# Substitutions in a minibinder against a Caulobacter DUF2188 protein

The target is a DUF2188 domain-containing protein from Caulobacter.

Target sequence: MFRYLVFPASDGWRVRLENDDRSLRFDTLQSAERRARWLSMRAAVQGAESEILLLDDAGATVGRWRGERYESLRPFIVVAA

Starting binder sequence: SLSKSDIKKLEKIKKKVKKLAKKLDKSKSPKERKKLRLQIINNILDAVGIALDANLFDSPKKALRWVIGFLSGIDGPAFKKIANELLNKFKN

Modelled complex:
């Protein structure tokens, strides 16, 4: 299982493989996400499973890609009366 | 949108995939066939990356379909098999 992390940085957005301190920089979330999803397609072609974790600026996972499916992992907010 | 540079890169990829597919159709060596198959797939994925970077699609699946259509003039059973396998693998 390969996990790709998409995360904000001071210089834009970055993509890295989990447990790898090297990363690729992108100007926008959209471009970083497209690159991560492309890497995931490449992994699948090679017979490997992968997922993409979208992180917020605190390092919390707020979304996940598995294949072409995106899941929001943002907390549910209950508005009290 | 595709730049003139992107179009040139895509045409170069098409020529390379066409050449590799012809070699694969003629190859009888299992090791060579595996290498050529991977080279074709990697070139197709490079084209997918170009389409995604050009902001034509927000989905690798849509970009892959478009790339296969762009390459549809390539003759021979080896390319058709690879194209169908990729489309089937990413059908969602």
């Amino acid at each position: 299982m390969f996990r790709y992390l998409v995360f904000p940085a001071s210089d834009g957005w970055r993509v890295r493989l989990e447990n790898d301190d090297r990363s690729l920089r992108f100007d926008t979330l959209q471009s970083a996400e497209r690159r991560a999803r492309w890497l995931s397609m490449r992994a699948a072609v090679q017979g490997a499973e992968s997922e993409i974790l979208l992180l917020d600026d605190a390092g919390a996972t707020v979304g996940r890609w598995r294949g072409e499916r995106y899941e929001s992992l943002r907390p549910f907010i209950v508005v009290a009366a | 949108s595709l730049s003139k540079s992107d179009i040139k890169k895509l045409e170069k990829i098409k020529k390379k995939v066409k050449k590799l597919a012809k070699k694969l159709d003629k190859s009888k060596s299992p090791k060579e066939r595996k290498k050529l198959r991977l080279q074709i797939i990697n070139n197709i994925l490079d084209a997918v990356g170009i389409a995604l970077d050009a902001n034509l699609f927000d989905s690798p699946k849509k970009a892959l379909r478009w790339v296969i259509g762009f390459l549809s003039g390539i003759d021979g059973p080896a390319f058709k098999k690879i194209a169908n396998e990729l489309l089937n693998k990413f059908k969602n």

Binding has not been measured, and every structure and outcome here is a computed prediction.

## p.Phe90His

In the starting design, the initial baseline, binder loop residue Phe90 rests against target Met41, Ala44 and Val45. What happens when histidine replaces it?

Result: The candidate ranks lower and is set aside. It has no reliable predicted placement on the target. A smaller, more polar ring probably suits this nonpolar patch less well.

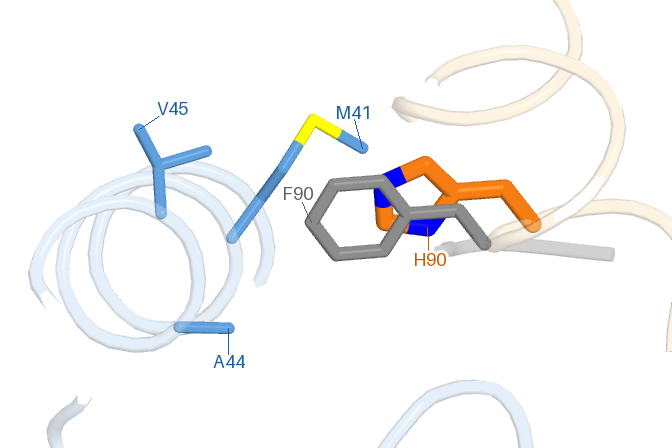
p.Phe90His beside target Met41, Ala44 and Val45, with the old side chain gray, the new one orange and target residues blue. Only one of the repeated predictions is pictured each time, with dashes for its possible hydrogen bonds; only those that persist from model to model count as bonds in the text.

## p.Asp46Val/p.Phe57Leu

Binder Asp46, in helix 2, grazes target Trp38, while loop residue Phe57 grazes target Arg34. How do valine and leucine fare here?

Result: The calculation disfavors the pair, and the baseline stays. The binding geometry is uncertain, and such faint original contacts do not explain the decline.

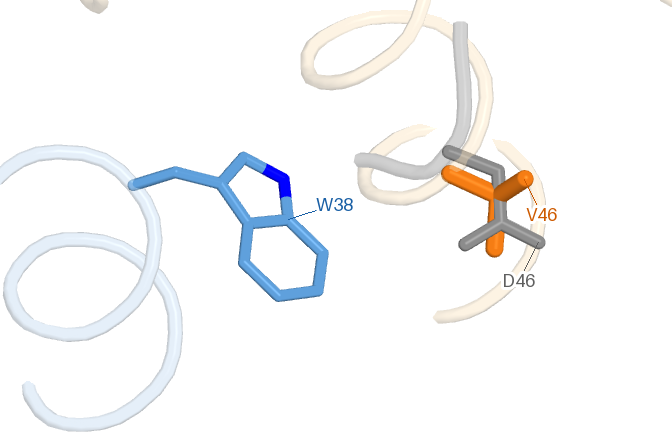
p.Asp46Val with target Trp38.

## p.Leu86Gln

Leu86, in binder helix 4, only just reaches target Val45. What does a polar glutamine do in its place?

Result: It is expected to reduce affinity and is not kept. No dependable complex emerges. Leucine may support the binder's own hydrophobic packing, a role an amide would fill poorly.

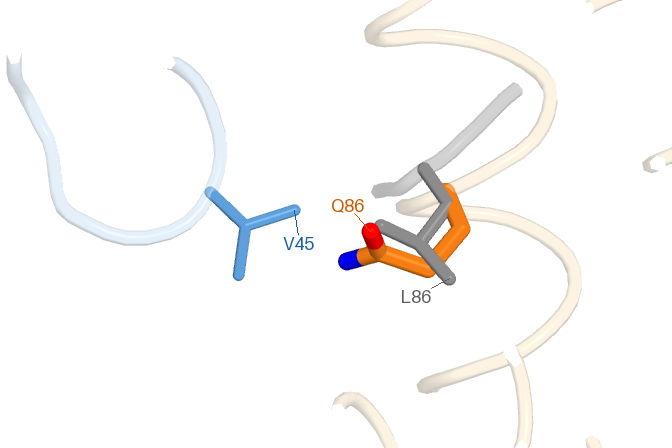
p.Leu86Gln with target Val45.

## p.Val48Ala/p.Lys89Arg

Val48, in binder helix 2, lies against target Trp38. Lys89, in helix 4, contacts target Ala44 and hydrogen-bonds to its backbone. How do alanine and arginine compare?

Result: The candidate ranks lower and is dropped, with its position on the target unresolved. Alanine may cover too little of the tryptophan, or arginine may fit differently despite keeping the charge.

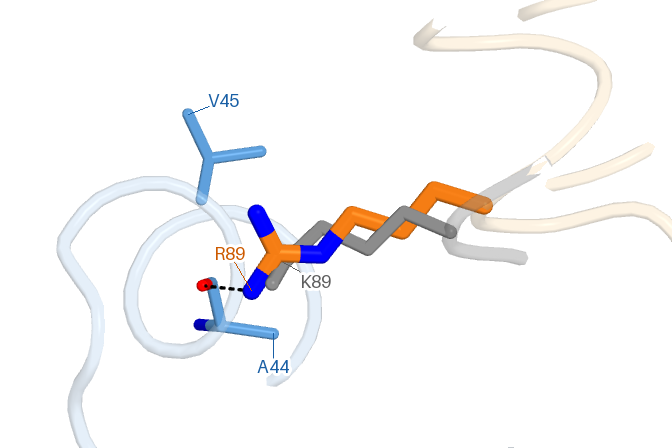
p.Lys89Arg with target Ala44 and Val45.

## p.Leu64Ile

Leu64, in binder helix 3, leans on target Met41. What follows from exchanging it for its isomer, isoleucine?

Result: The substitution is disfavored, leaving the baseline unchanged. Its contacts cannot be assigned reliably. Branching closer to the backbone may disturb the packing around this helix, even with size and nonpolar character preserved.

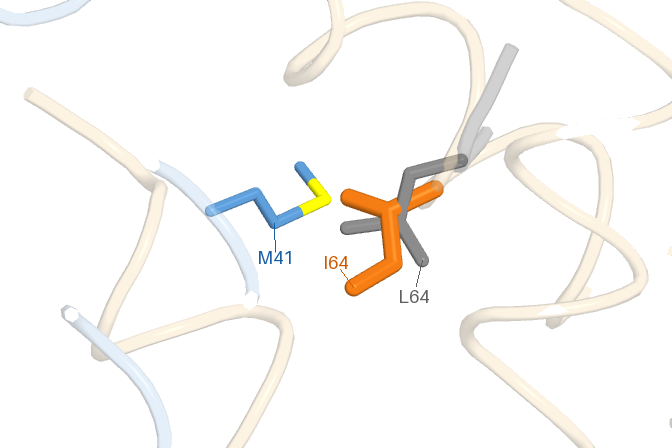
p.Leu64Ile with target Met41.

## p.Asp53Leu

Asp53, in binder helix 2, forms a salt bridge with target Arg35. What is the effect of an uncharged leucine?

Result: The candidate ranks about level with the baseline, which is retained. Leu53 makes no persistent contact with the target. The salt bridge appears dispensable, perhaps because water competes well for both charges.

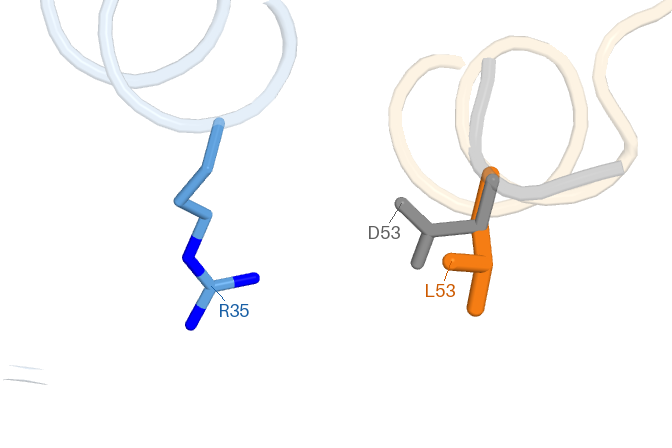
p.Asp53Leu with target Arg35.

## p.Val48Ile

Binder Val48 sits against target Trp38. How does the design respond to isoleucine, which is one carbon larger?

Result: The substitution is expected to enhance affinity, and this candidate becomes the baseline. Ile48 keeps the contact with target Trp38 and also reaches Met41, while binder Leu64 loses its packing against that methionine. The extra carbon probably fills space between the two hydrophobic target side chains while preserving valine's branching near the backbone.

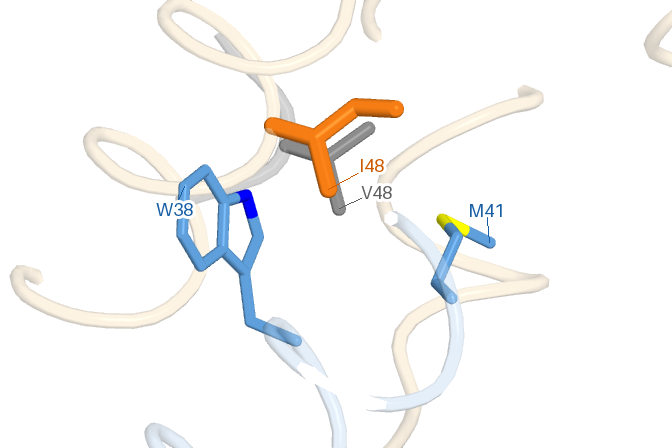
p.Val48Ile with target Trp38 and Met41.

## p.Leu45Glu

Leu45, in binder helix 2, nestles among target Met41, Arg42 and Val45 and makes a backbone hydrogen bond to target Trp38. What happens with a negatively charged glutamate here?

Result: The candidate ranks far lower and is discarded. The calculation cannot settle on a bound arrangement. Although glutamate could in principle pair with target Arg42, burying a charge beside methionine and valine and losing leucine's packing probably costs much more.

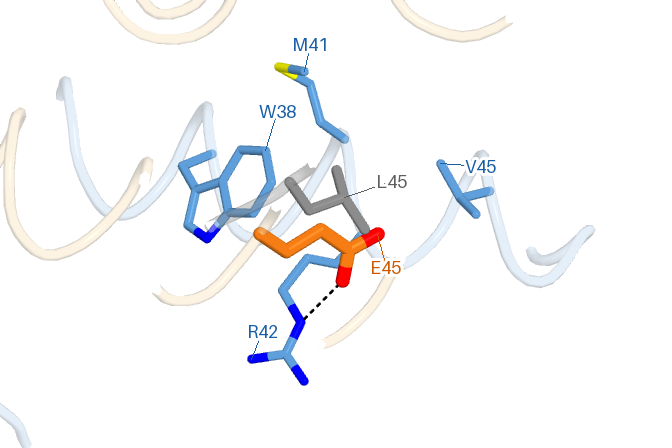
p.Leu45Glu with target Trp38, Met41, Arg42 and Val45.

## p.Lys61Ser/p.Asp75Gly

Lys61, in binder helix 3, now only brushes target Met41 and Glu68. Binder loop residue Asp75 has no lasting target contact. How do the smaller serine and glycine fare?

Result: The calculation favors the pair, and both join the baseline. Ser61 fits against target Glu68 and makes a backbone hydrogen bond to it, while Gly75 still lacks a steady partner on the target. A short side chain may let helix 3 approach the target loop more closely, although the glycine could also contribute indirectly.

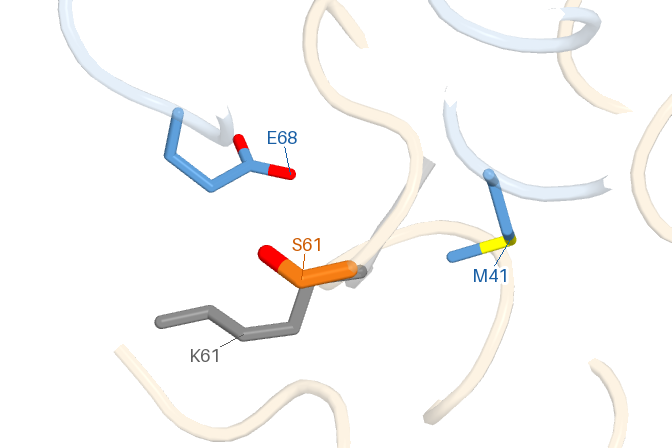
p.Lys61Ser with target Met41 and Glu68.

## p.Ile48Met/p.Pro60Lys

Binder Ile48 contacts target Trp38 and Met41, and Pro60, in helix 3, lies against target Arg37 and Met41. What do the longer methionine and lysine do?

Result: Together they are expected to reduce affinity greatly, so the baseline stands. The predicted placement is unreliable. Lysine may be repelled by target Arg37, and both substitutions trade compact shapes for flexible chains, so either could be responsible.

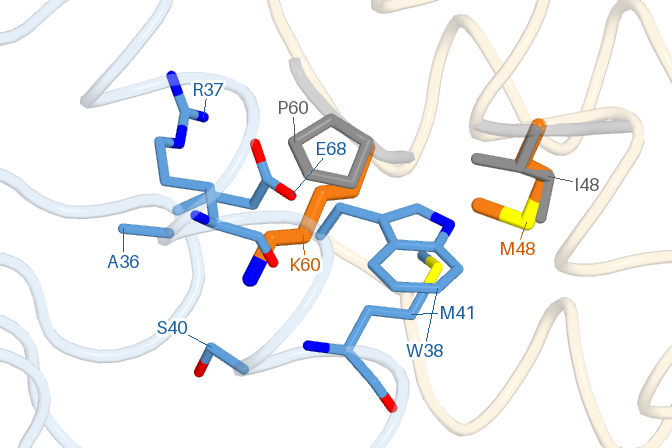
p.Pro60Lys/p.Ile48Met laid onto the earlier design's pose, with target residues including Arg37, Trp38 and Met41.

## p.Ser59Thr/p.Asn92Phe

Binder loop residue Ser59 lightly touches target Arg37 and Glu68, and the terminal Asn92 skims the same glutamate. How does a candidate with threonine and phenylalanine rank?

Result: It ranks far lower, and neither substitution is kept. Thr59 retains the light contacts, Phe92 presses against target Glu68, and binder Ser61 gains a hydrogen bond to that residue. These contacts do not explain the drop, and they show that added interactions need not improve a prediction.

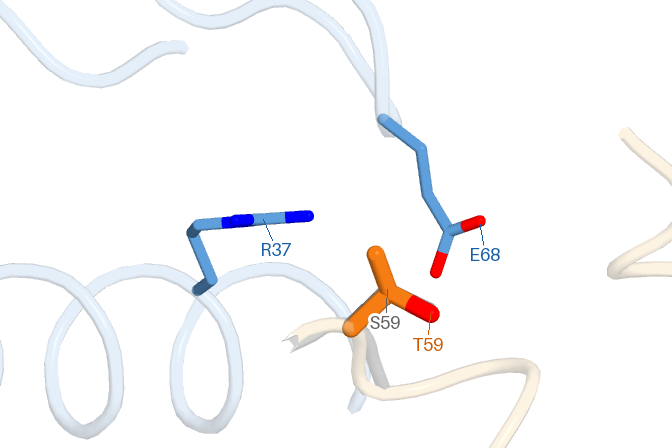
p.Ser59Thr with target Arg37 and Glu68.

## p.Ser59Trp/p.Pro60Trp

Binder Ser59 sits at the fringe of target Arg37 and Glu68, while Pro60 fits against target Arg37 and Met41. What happens when both become tryptophan?

Result: The candidate is strongly disfavored and is set aside. No trustworthy binding mode is found. Adjacent bulky rings may crowd the interface, and removing proline may loosen the start of helix 3.

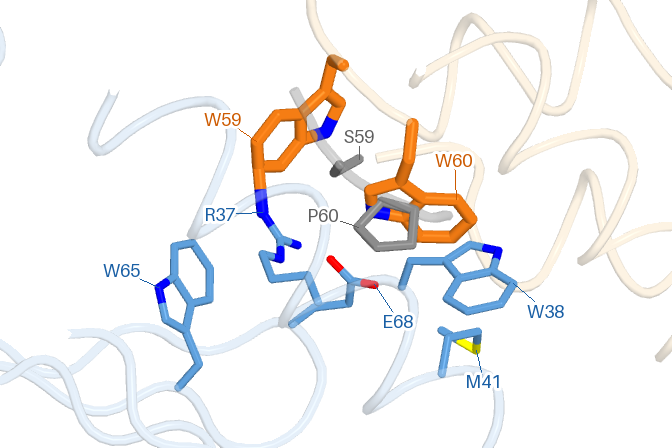
p.Pro60Trp/p.Ser59Trp with target Arg37, Trp38, Met41, Trp65 and Glu68.

## p.Asn55Gly

Binder loop residue Asn55 hydrogen-bonds to target Arg34. What is the effect of removing its side chain?

Result: The candidate ranks higher and becomes the baseline. Gly55 hardly contacts target Arg34, but binder Asp58 now forms a salt bridge with that arginine, and binder Ser59 gains a hydrogen bond to target Glu68. Glycine allows backbone angles that other residues resist, which may let the loop present these neighbours better.

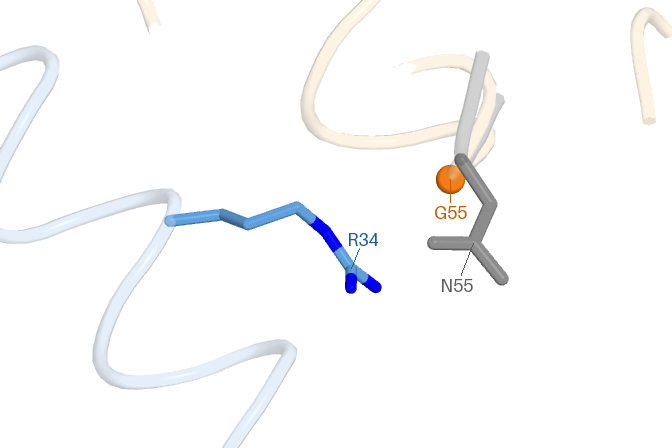
p.Asn55Gly with target Arg34.

## p.Ser61Pro/p.Phe90Leu

Binder Ser61 makes a backbone hydrogen bond to target Glu68, and Phe90 covers target Met41, Ala44 and Val45. How do proline and leucine compare?

Result: The pair is expected to reduce affinity sharply and is not carried forward. The complex is too uncertain to show new contacts. Proline has no backbone NH to donate to a glutamate, and leucine offers less surface than phenylalanine; either loss may matter.

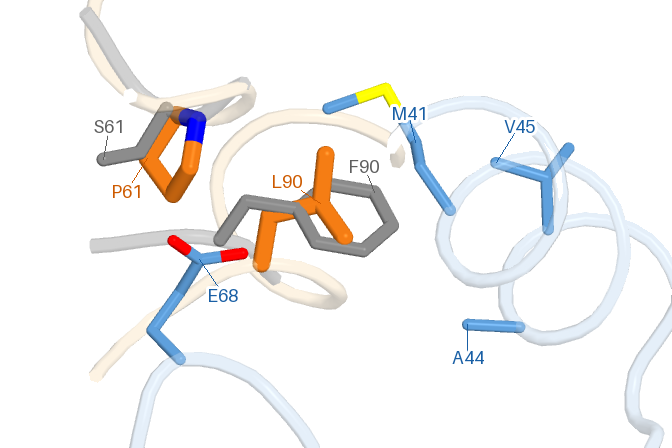
p.Phe90Leu/p.Ser61Pro with target Met41, Ala44, Val45 and Glu68.

## p.Ile48Leu/p.Pro60Thr

Binder Ile48 spans target Trp38 and Met41, while Pro60 meets target Arg37 and Met41. What follows when leucine and threonine, similar in size to the originals, replace them?

Result: The calculation strongly disfavors the candidate, and the baseline holds. Its orientation on the target is undetermined. Shape may matter as much as size here, whether through isoleucine's branching, proline's rigid ring or both.

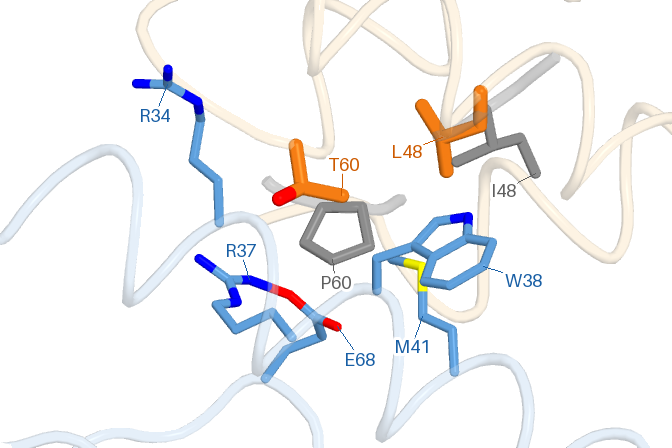
p.Pro60Thr/p.Ile48Leu with target residues including Arg37, Trp38 and Met41.

## p.Asp53Ala/p.Phe57Tyr

Binder Asp53 forms its salt bridge with target Arg35, and Phe57 makes glancing contact with target Arg34. What do alanine and tyrosine change?

Result: The candidate is favored, and both substitutions enter the baseline. The salt bridge is gone, and Ala53 and Tyr57 each only graze target Arg34, so the contacts do not explain the gain. Since leucine at position 53 leaves the ranking about level, charge removal alone seems insufficient. Alanine's small size and helix preference, or tyrosine's hydroxyl, may help.

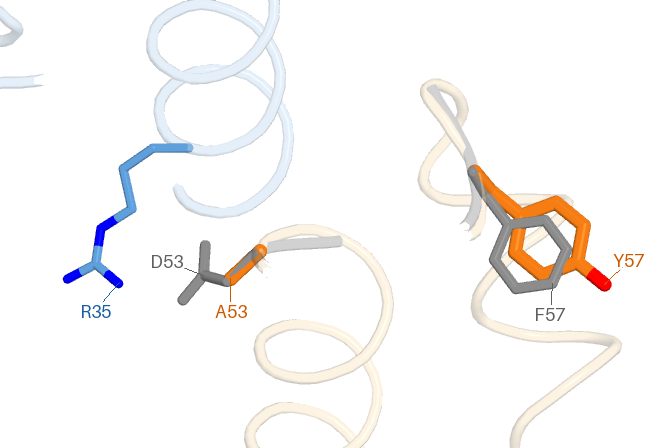
p.Asp53Ala/p.Phe57Tyr with target Arg35.

## p.Val48Ile/p.Asp53Ala/p.Asn55Gly/p.Phe57Tyr/p.Lys61Ser/p.Asp75Gly

The best design overall carries these six substitutions. It ranks far higher than the starting design, and its interface is predicted with confidence.

Final binder sequence: SLSKSDIKKLEKIKKKVKKLAKKLDKSKSPKERKKLRLQIINNILDAIGIALAAGLYDSPSKALRWVIGFLSGIGGPAFKKIANELLNKFKN

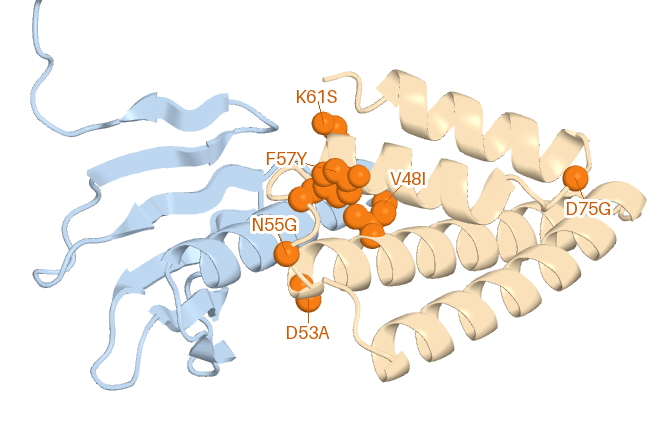
The whole final complex, with the target pale blue, the binder pale orange and side chains that differ from the start as orange spheres.

## What this target wants from a binder

The predictions favor closely fitting nonpolar side chains over the helical target surface formed by Trp38, Met41, Ala44 and Val45. Binder Leu45, Ile48 and Phe90 supply them, with isoleucine preferred to valine at 48. Around this centre, binder Leu52 lies against target Arg34 and Trp38, Pro60 against target Arg37 and Met41, and Lys89 against target Ala44.

At the polar edge, the calculation favors glycine at binder position 55, accompanied by an acidic Asp58 pairing with target Arg34. Small serines at binder positions 59 and 61 hydrogen-bond to target Glu68, with binder Asn92 alongside. Ser61 is favored together with Gly75, and Ala53 together with Tyr57, so their separate contributions are unknown. A salt bridge to target Arg35 appears unnecessary.

The predictions argue against a negative charge at binder position 45, more polar residues at 86 and 90, and isoleucine at 64. They also strongly disfavor every candidate that replaces Pro60, enlarges Ser59, changes Ile48 to methionine or leucine, or puts proline at 61, although each of these comes with a second substitution that may share the responsibility.